# A nanobody against an Azospirillum transcriptional regulator

The target was a transcriptional regulator from Azospirillum sp., possibly just one domain of it. The site was a mostly helical surface, rich in alanine and leucine and bordered by loops and charged side chains.

Target sequence: MKDEALSMAISKAGGVTRLAEALGITTEAVYQWERCPQRRVLAVVAATGGKVKAYQLRPDLYPAPAPRKRRAPLDTPKQQSAQP

The binder was a 125-residue nanobody, numbered here sequentially rather than by an antibody scheme.

Starting sequence: QVQLQESGGGLVQAGGSLRLSCAASGGTSVIYLRGWFRQAPGKEREFVAASFWSIGSTYYADSVRGRFTISRDNAKNTVYLEMNSLKPEDTAVYYCAALKSKYFGKDIGPERPFWGQGTQVTVSS

Predicted complex (target, then binder):
């Protein structure tokens, strides 16, 4: 079963043939992947034009971005204040 | 043990231009992809541009296509990112990345990407 992020990357790259050409590998190599190989992650990201992210393809190797601090105390929705 | 050193960052006004350089050393003859990623404060590191060494293909994020150009000088083991028509949203730390190819079948296992230390680009309004 192909990993969902890998399937999305194949779609965003324009299909298996386009992805294989971009990476300089065979379509058979891509068909055999169940998840994106470690050494191919950044190349696959590049082939999608960055539409699929490294942390989506291999979250074990590329942690997702940390959430920003909570919005409430420092979140200023509008700068309508005329305060000093 | 590939080492990457970025340079060329700085402060520039919107609409301006910069050229980033990424010099590679330490066993670089087998690098097959070199690229640029960037990370703005509070955001994830995102793809910018890449060049595949053996086939010469270049790829760009939609947000930079037409404004940025990746190029390389193989004799110097250096990749460049020419950035034109810069916008404030281009403000980020720019990281060079490299991937190794196989050594004539010797190094078949996966290897982790090599990253530079980053160079700051700040685009003011």
């Amino acid at each position: 079963m192909k990993d969902e992020a890998l399937s999305m990357a194949i779609s965003k790259a324009g299909g298996v043939t386009r992805l294989a050409e971009a990476l300089g590998i065979t379509t058979e190599a891509v068909y055999q992947w169940e998840r994106c190989p470690q050494r191919r992650v950044l190349a696959v990201v590049a082939a999608t034009g960055g539409k699929v992210k490294a942390y989506q393809l291999r979250p074990d190797l590329y942690p997702a971005p940390a959430p920003r601090k909570r919005r409430a105390p420092l979140d200023t929705p509008k700068q309508q204040s005329a305060q000093p | 043990q590939v080492q990457l050193q970025e340079s060329g960052g700085g402060l520039v006004q919107a609409g301006g231009s910069l050229r980033l350089s990424c010099a590679a050393s330490g066993g670089t003859s087998v690098i097959y992809l070199r690229g640029w990623f960037r990370q703005a404060p509070g955001k994830e590191r995102e793809f910018v541009a890449a060049s595949f060494w053996s086939i010469g293909s270049t790829y760009y994020a939609d947000s930079v296509r037409g404004r940025f150009t990746i190029s390389r000088d193989n004799a110097k083991n250096t990749v460049y990112l020419e950035m034109n028509s810069l916008k404030p949203e281009d403000t980020a730390v720019y990281y060079c990345a490299a991937l190794k190819s196989k050594y004539f079948g010797k190094d078949i296992g996966p290897e982790r990407p090599f990253w530079g230390q980053g160079t700051q680009v700040t685009v003011s309004s």

Every structure and effect on binding below was a computed estimate, not a measurement. Each mutant was made from, and compared with, the best sequence so far, called the working design.

## Facing the target's Ala43 and Ala46

The opening mutation changed the binder's alanine 50 to leucine, at a position that had only grazed the target's Ala46. Predicted binding was much weaker, and the mutant could not be placed reliably on the target. There was probably too little room for leucine.

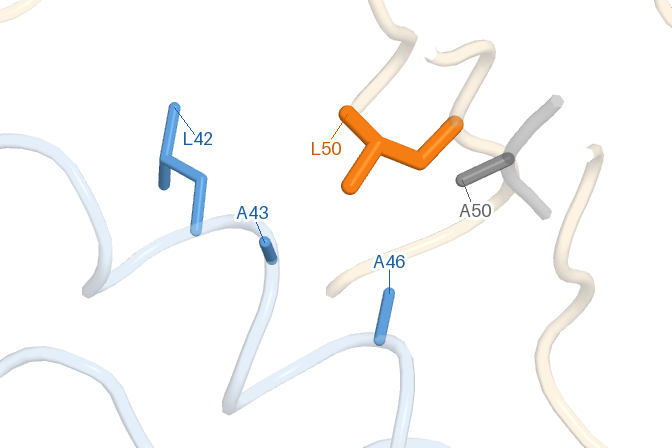
Alanine 50 to leucine near the target's Leu42, Ala43 and Ala46, with the old side chain gray, the new one orange and target residues blue. Only one of the repeated predictions is pictured each time, with dashes for its possible hydrogen bonds; the text counts only contacts that most of the models share.

Another mutant combined leucine 33 to lysine with phenylalanine 52 to tryptophan. Both old residues had rested on the target's Ala43, and Phe52 also met Ala22 and Leu23. The pair ranked far lower, with no dependable binding geometry. A charge on a nonpolar patch or an oversized ring could each have been responsible.

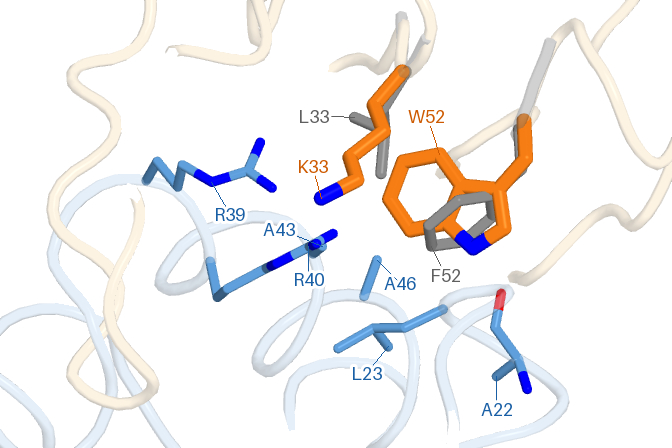
Leucine 33 to lysine and phenylalanine 52 to tryptophan, overlaid on the earlier pose near the target's Ala22, Leu23 and Ala43.

Alanine 50 to valine revisited the light contact with the target's Ala46. It was predicted to impair binding, though less severely than leucine, and its placement was again uncertain. Even a small branched side chain seemed to crowd this spot.

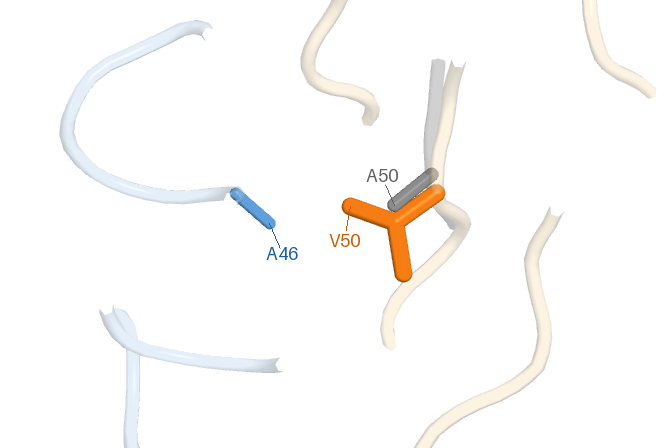
Alanine 50 to valine beside the target's Ala46.

## CDR1 and CDR2

In CDR1, valine 30 to glycine replaced a residue with no consistent contact with the target. Predicted affinity rose, and this mutant became the working design. Glycine made no lasting contact either, so the contacts did not explain the gain.

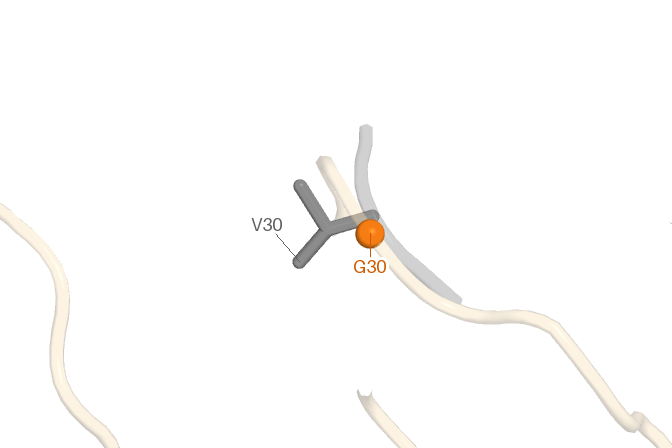
Valine 30 to glycine, with the old binder overlaid on the new pose and no target residue near enough to draw.

Tyrosine 59 to arginine altered a CDR2 residue that lay against the target's Ala22, Ala46 and Ala47. The modelled interaction got stronger, and the mutation was kept. Arginine still touched Ala46 and Ala47 and added a hydrogen bond to the Ala47 backbone, which may have outweighed its nearness to the target's like-charged Arg18. The pose also shifted: the binder's Asp107 gained a hydrogen bond to Trp33 and its Glu111 a salt bridge with Arg40, while its Phe52 left Ala43.

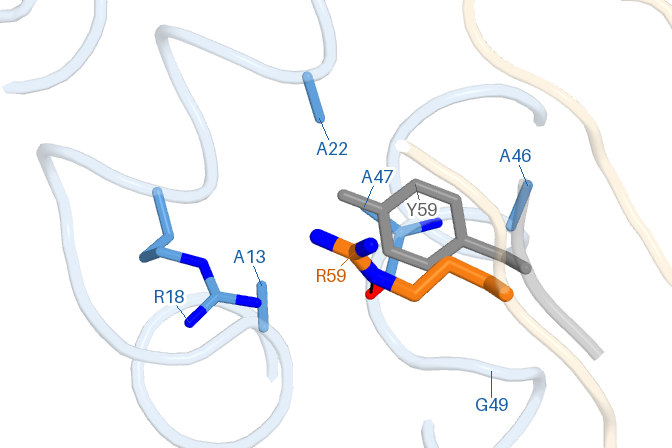
Tyrosine 59 to arginine among the target's Arg18, Ala22, Ala46 and Ala47.

Phenylalanine 52 to valine removed a ring that now covered the target's Ala22, Ala46 and Ala47. Predicted affinity fell sharply. Valine reached only Ala22. Alanines offer little side chain of their own, so a broad, flat partner was probably needed to span them.

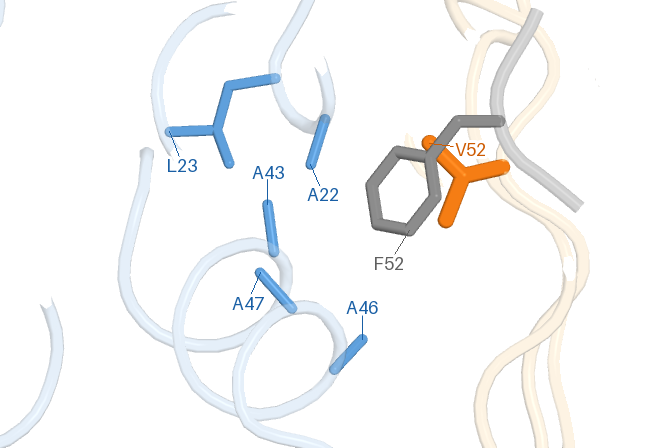
Phenylalanine 52 to valine facing the target's Ala22, Ala46 and Ala47.

Arginine 59 to phenylalanine replaced the side chain that touched the target's Ala46 and bonded to the Ala47 backbone. This mutant ranked lower. The ring met both alanines but could not donate a hydrogen bond, a likely reason for the loss. In a shifted pose, the binder's Phe52 gained contact with Leu23 and Ala43, and its Glu111 lost the salt bridge with Arg40.

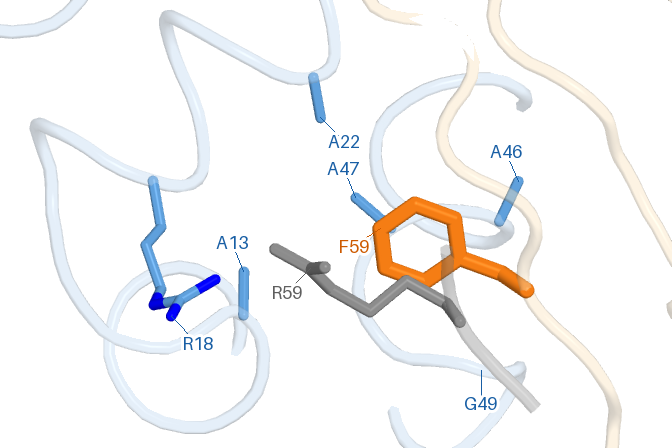
Arginine 59 to phenylalanine near the target's Arg18, Ala46 and Ala47.

Leucine 33 to glycine took away a side chain resting on the target's Ala43. The modelled interaction got much weaker, and no trustworthy complex emerged. Leucine may have filled nonpolar space or helped CDR1 hold its shape, and glycine could do neither.

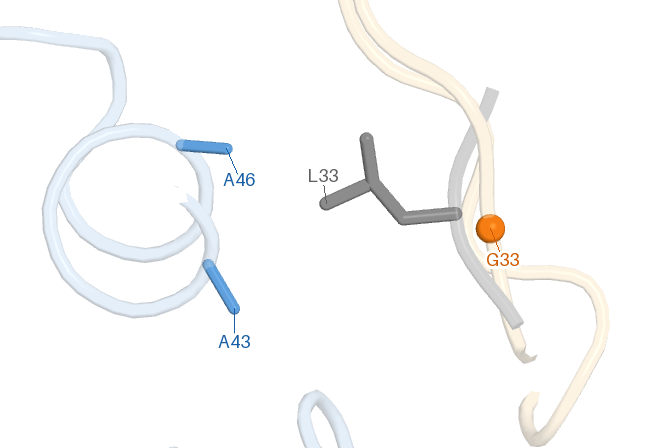
Leucine 33 to glycine near the target's Ala43 and Ala46.

Phenylalanine 52 to glycine was paired with serine 54 to leucine. The ring had covered the target's Ala22, Ala46 and Ala47, while the serine only brushed Glu21. Predicted binding was far weaker, with the nanobody's position unresolved. Loss of the ring would fit the valine result, but the two mutations could not be separated.

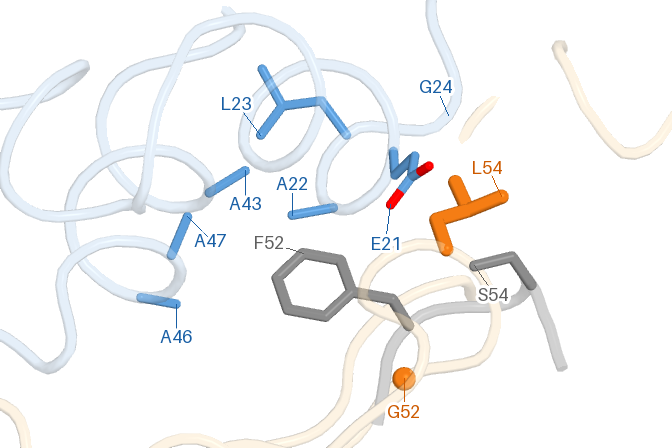
Phenylalanine 52 to glycine and serine 54 to leucine near the target's Glu21, Ala22, Ala46 and Ala47.

## CDR3 and CDR2 around the alanine patch

Phenylalanine 52 to isoleucine came with leucine 99 to isoleucine. Phe52 had spanned the target's Ala22, Ala46 and Ala47, and Leu99, in CDR3, had met Leu42 and Ala43. Together they were predicted to impair binding greatly. Ile52 retained only Ala22 and Ile99 only Ala43, and the salt bridge from the binder's Glu111 to Arg40 disappeared. Both positions stayed hydrophobic, so shape and reach probably mattered, though neither mutation could be blamed alone.

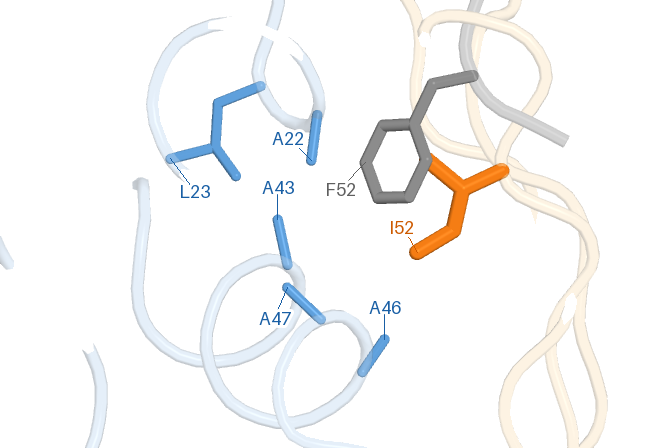
Phenylalanine 52 to isoleucine, from the mutant also carrying leucine 99 to isoleucine, near the target's Ala22, Ala46 and Ala47.

Arginine 112 to glutamate reversed the charge of a CDR3 residue that had no stable partner on the target. This was predicted to improve binding and was carried forward. Glu112 lay along the target's Arg39 and formed a salt bridge with it, and the binder's Pro110 also settled against Arg39. In exchange, the binder's Asp107 and Glu111 lost their contacts with Arg39, and Glu111 its bridge to Arg40. An acid probably suited this positively charged edge better than another arginine.

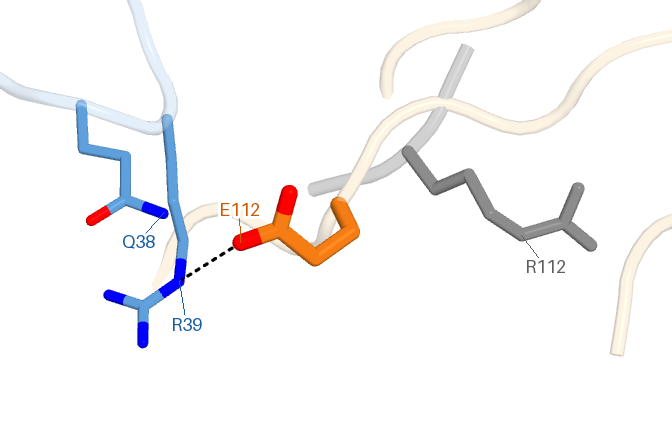
Arginine 112 to glutamate beside the target's Gln38 and Arg39.

Serine 57 to arginine lengthened a CDR2 residue that had no regular contact with the target. Predicted affinity fell. The new charge sat near the target's Arg18, and repulsion without a compensating bond was a plausible cause. The pose moved, costing the binder's Ser54 its hydrogen bond to the Ala22 backbone and its Pro110 the contact with Arg39.

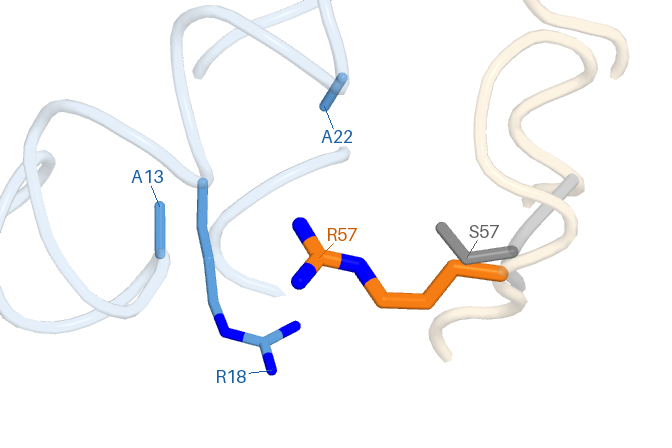
Serine 57 to arginine near the target's Ala13, Arg18 and Ala22.

Arginine 59 to lysine kept the charge of a residue that touched the target's Ala47 and bonded to its backbone. The mutant ranked lower. Lysine still touched Ala47 but made no hydrogen bond, and the binder's Glu44 lost contact with Pro65. With tyrosine and phenylalanine also ranking below arginine, this suggested that the reach and bonding geometry of the guanidinium group mattered more than charge or bulk alone.

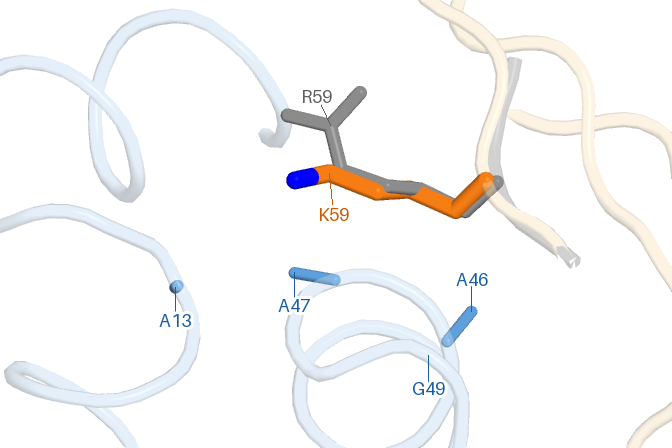
Arginine 59 to lysine near the target's Ala46, Ala47 and Gly49.

## The rim near the target's Glu21, Ile25 and Arg40

Glycine 105 to isoleucine added bulk where CDR3 skimmed the target's Gly24 and Ile25. The modelled interaction got weaker. Isoleucine found no lasting partner, and the binder's Glu44, Pro110 and Trp115 lost contact with Pro65, Arg39 and Leu42, respectively. Such scattered losses hinted that the loop relied on glycine's backbone freedom.

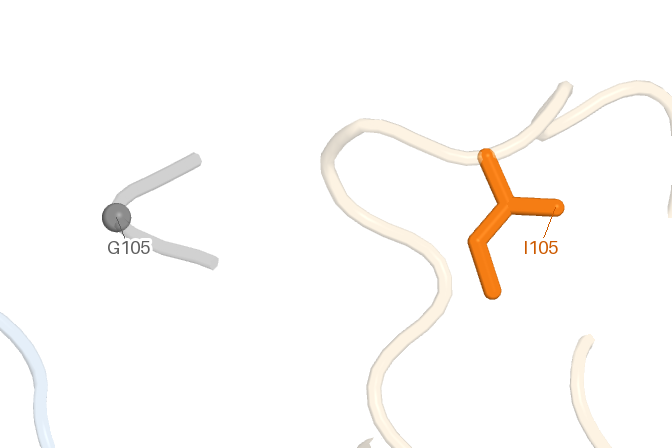
Glycine 105 to isoleucine, with the old binder overlaid on the new pose and no target residue near enough to draw.

Tyrosine 32 to phenylalanine removed the hydroxyl from a CDR1 residue that lay on the target's Leu23 and Ala43 and hydrogen-bonded to Arg40. Predicted binding was weaker. The ring kept both nonpolar contacts, pointing to the missing hydrogen bond as the likely cause. The binder's Leu33 also parted from Ala43, and its Pro110 from Arg39.

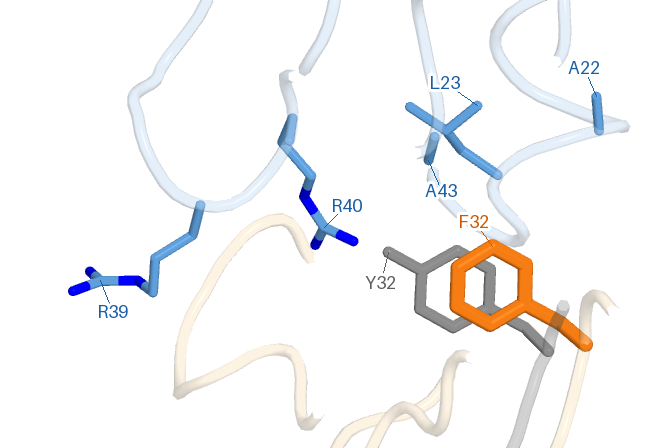
Tyrosine 32 to phenylalanine among the target's Leu23, Arg40 and Ala43.

Isoleucine 55 to threonine was combined with glycine 109 to alanine. Ile55 had touched the target's Glu21 and Ala22, while Gly109 had no persistent contact. The mutant ranked higher and became the working design. Thr55 stayed against Glu21, and Ala109 lightly met Arg40. As the pose shifted, the binder's Ser101 gained a hydrogen bond to Arg40 and its Leu33 left Ala43. A more polar neighbor for Glu21 or a stiffer CDR3 might have helped, but neither mutation was tested alone.

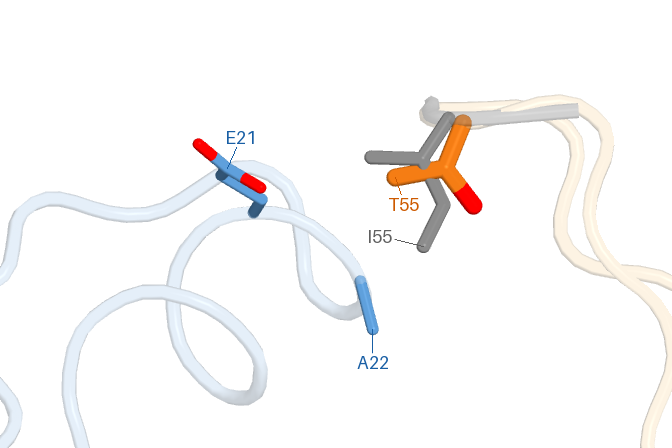
Isoleucine 55 to threonine, from the mutant also carrying glycine 109 to alanine, beside the target's Glu21 and Ala22.

## The whole interface

That mutant was the best overall, ranking far above the start with a confidently predicted interface. It carried valine 30 to glycine, isoleucine 55 to threonine, tyrosine 59 to arginine, glycine 109 to alanine and arginine 112 to glutamate.

Final sequence: QVQLQESGGGLVQAGGSLRLSCAASGGTSGIYLRGWFRQAPGKEREFVAASFWSTGSTRYADSVRGRFTISRDNAKNTVYLEMNSLKPEDTAVYYCAALKSKYFGKDIAPEEPFWGQGTQVTVSS

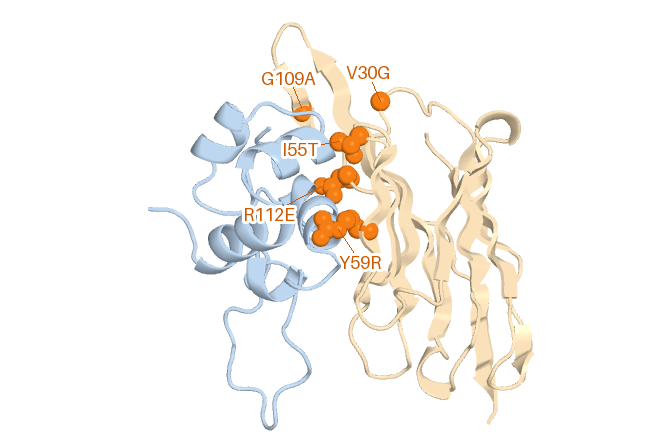
The final complex, with the target pale blue, the binder pale orange and side chains that differ from the start as orange spheres.

The predictions favored a closely fitted nonpolar center. The binder needed the broad ring of Phe52 over the target's Ala22, Ala46 and Ala47, with a small alanine at position 50. Its Phe37, Leu99, Pro113 and Trp115 gathered around Leu42, and its Phe47 covered Ala46, Gly49 and Gly50, although none of these was mutated alone.

Around that center, the predictions favored specific polar partners: the binder's Tyr32 hydroxyl for Arg40, its Arg59 for the Ala47 backbone, and its Glu112 for Arg39. The final model also held hydrogen bonds from the binder's Ser54 to the Glu21 and Ala22 backbone and from its Ser101 to Arg40, plus a salt bridge between its Asp62 and Lys51.

Within the binder, the predictions argued against larger side chains at position 50, smaller ones at 52, removing the leucine side chain at 33, bulk at 105, and an added positive charge at 57, beside the target's Arg18.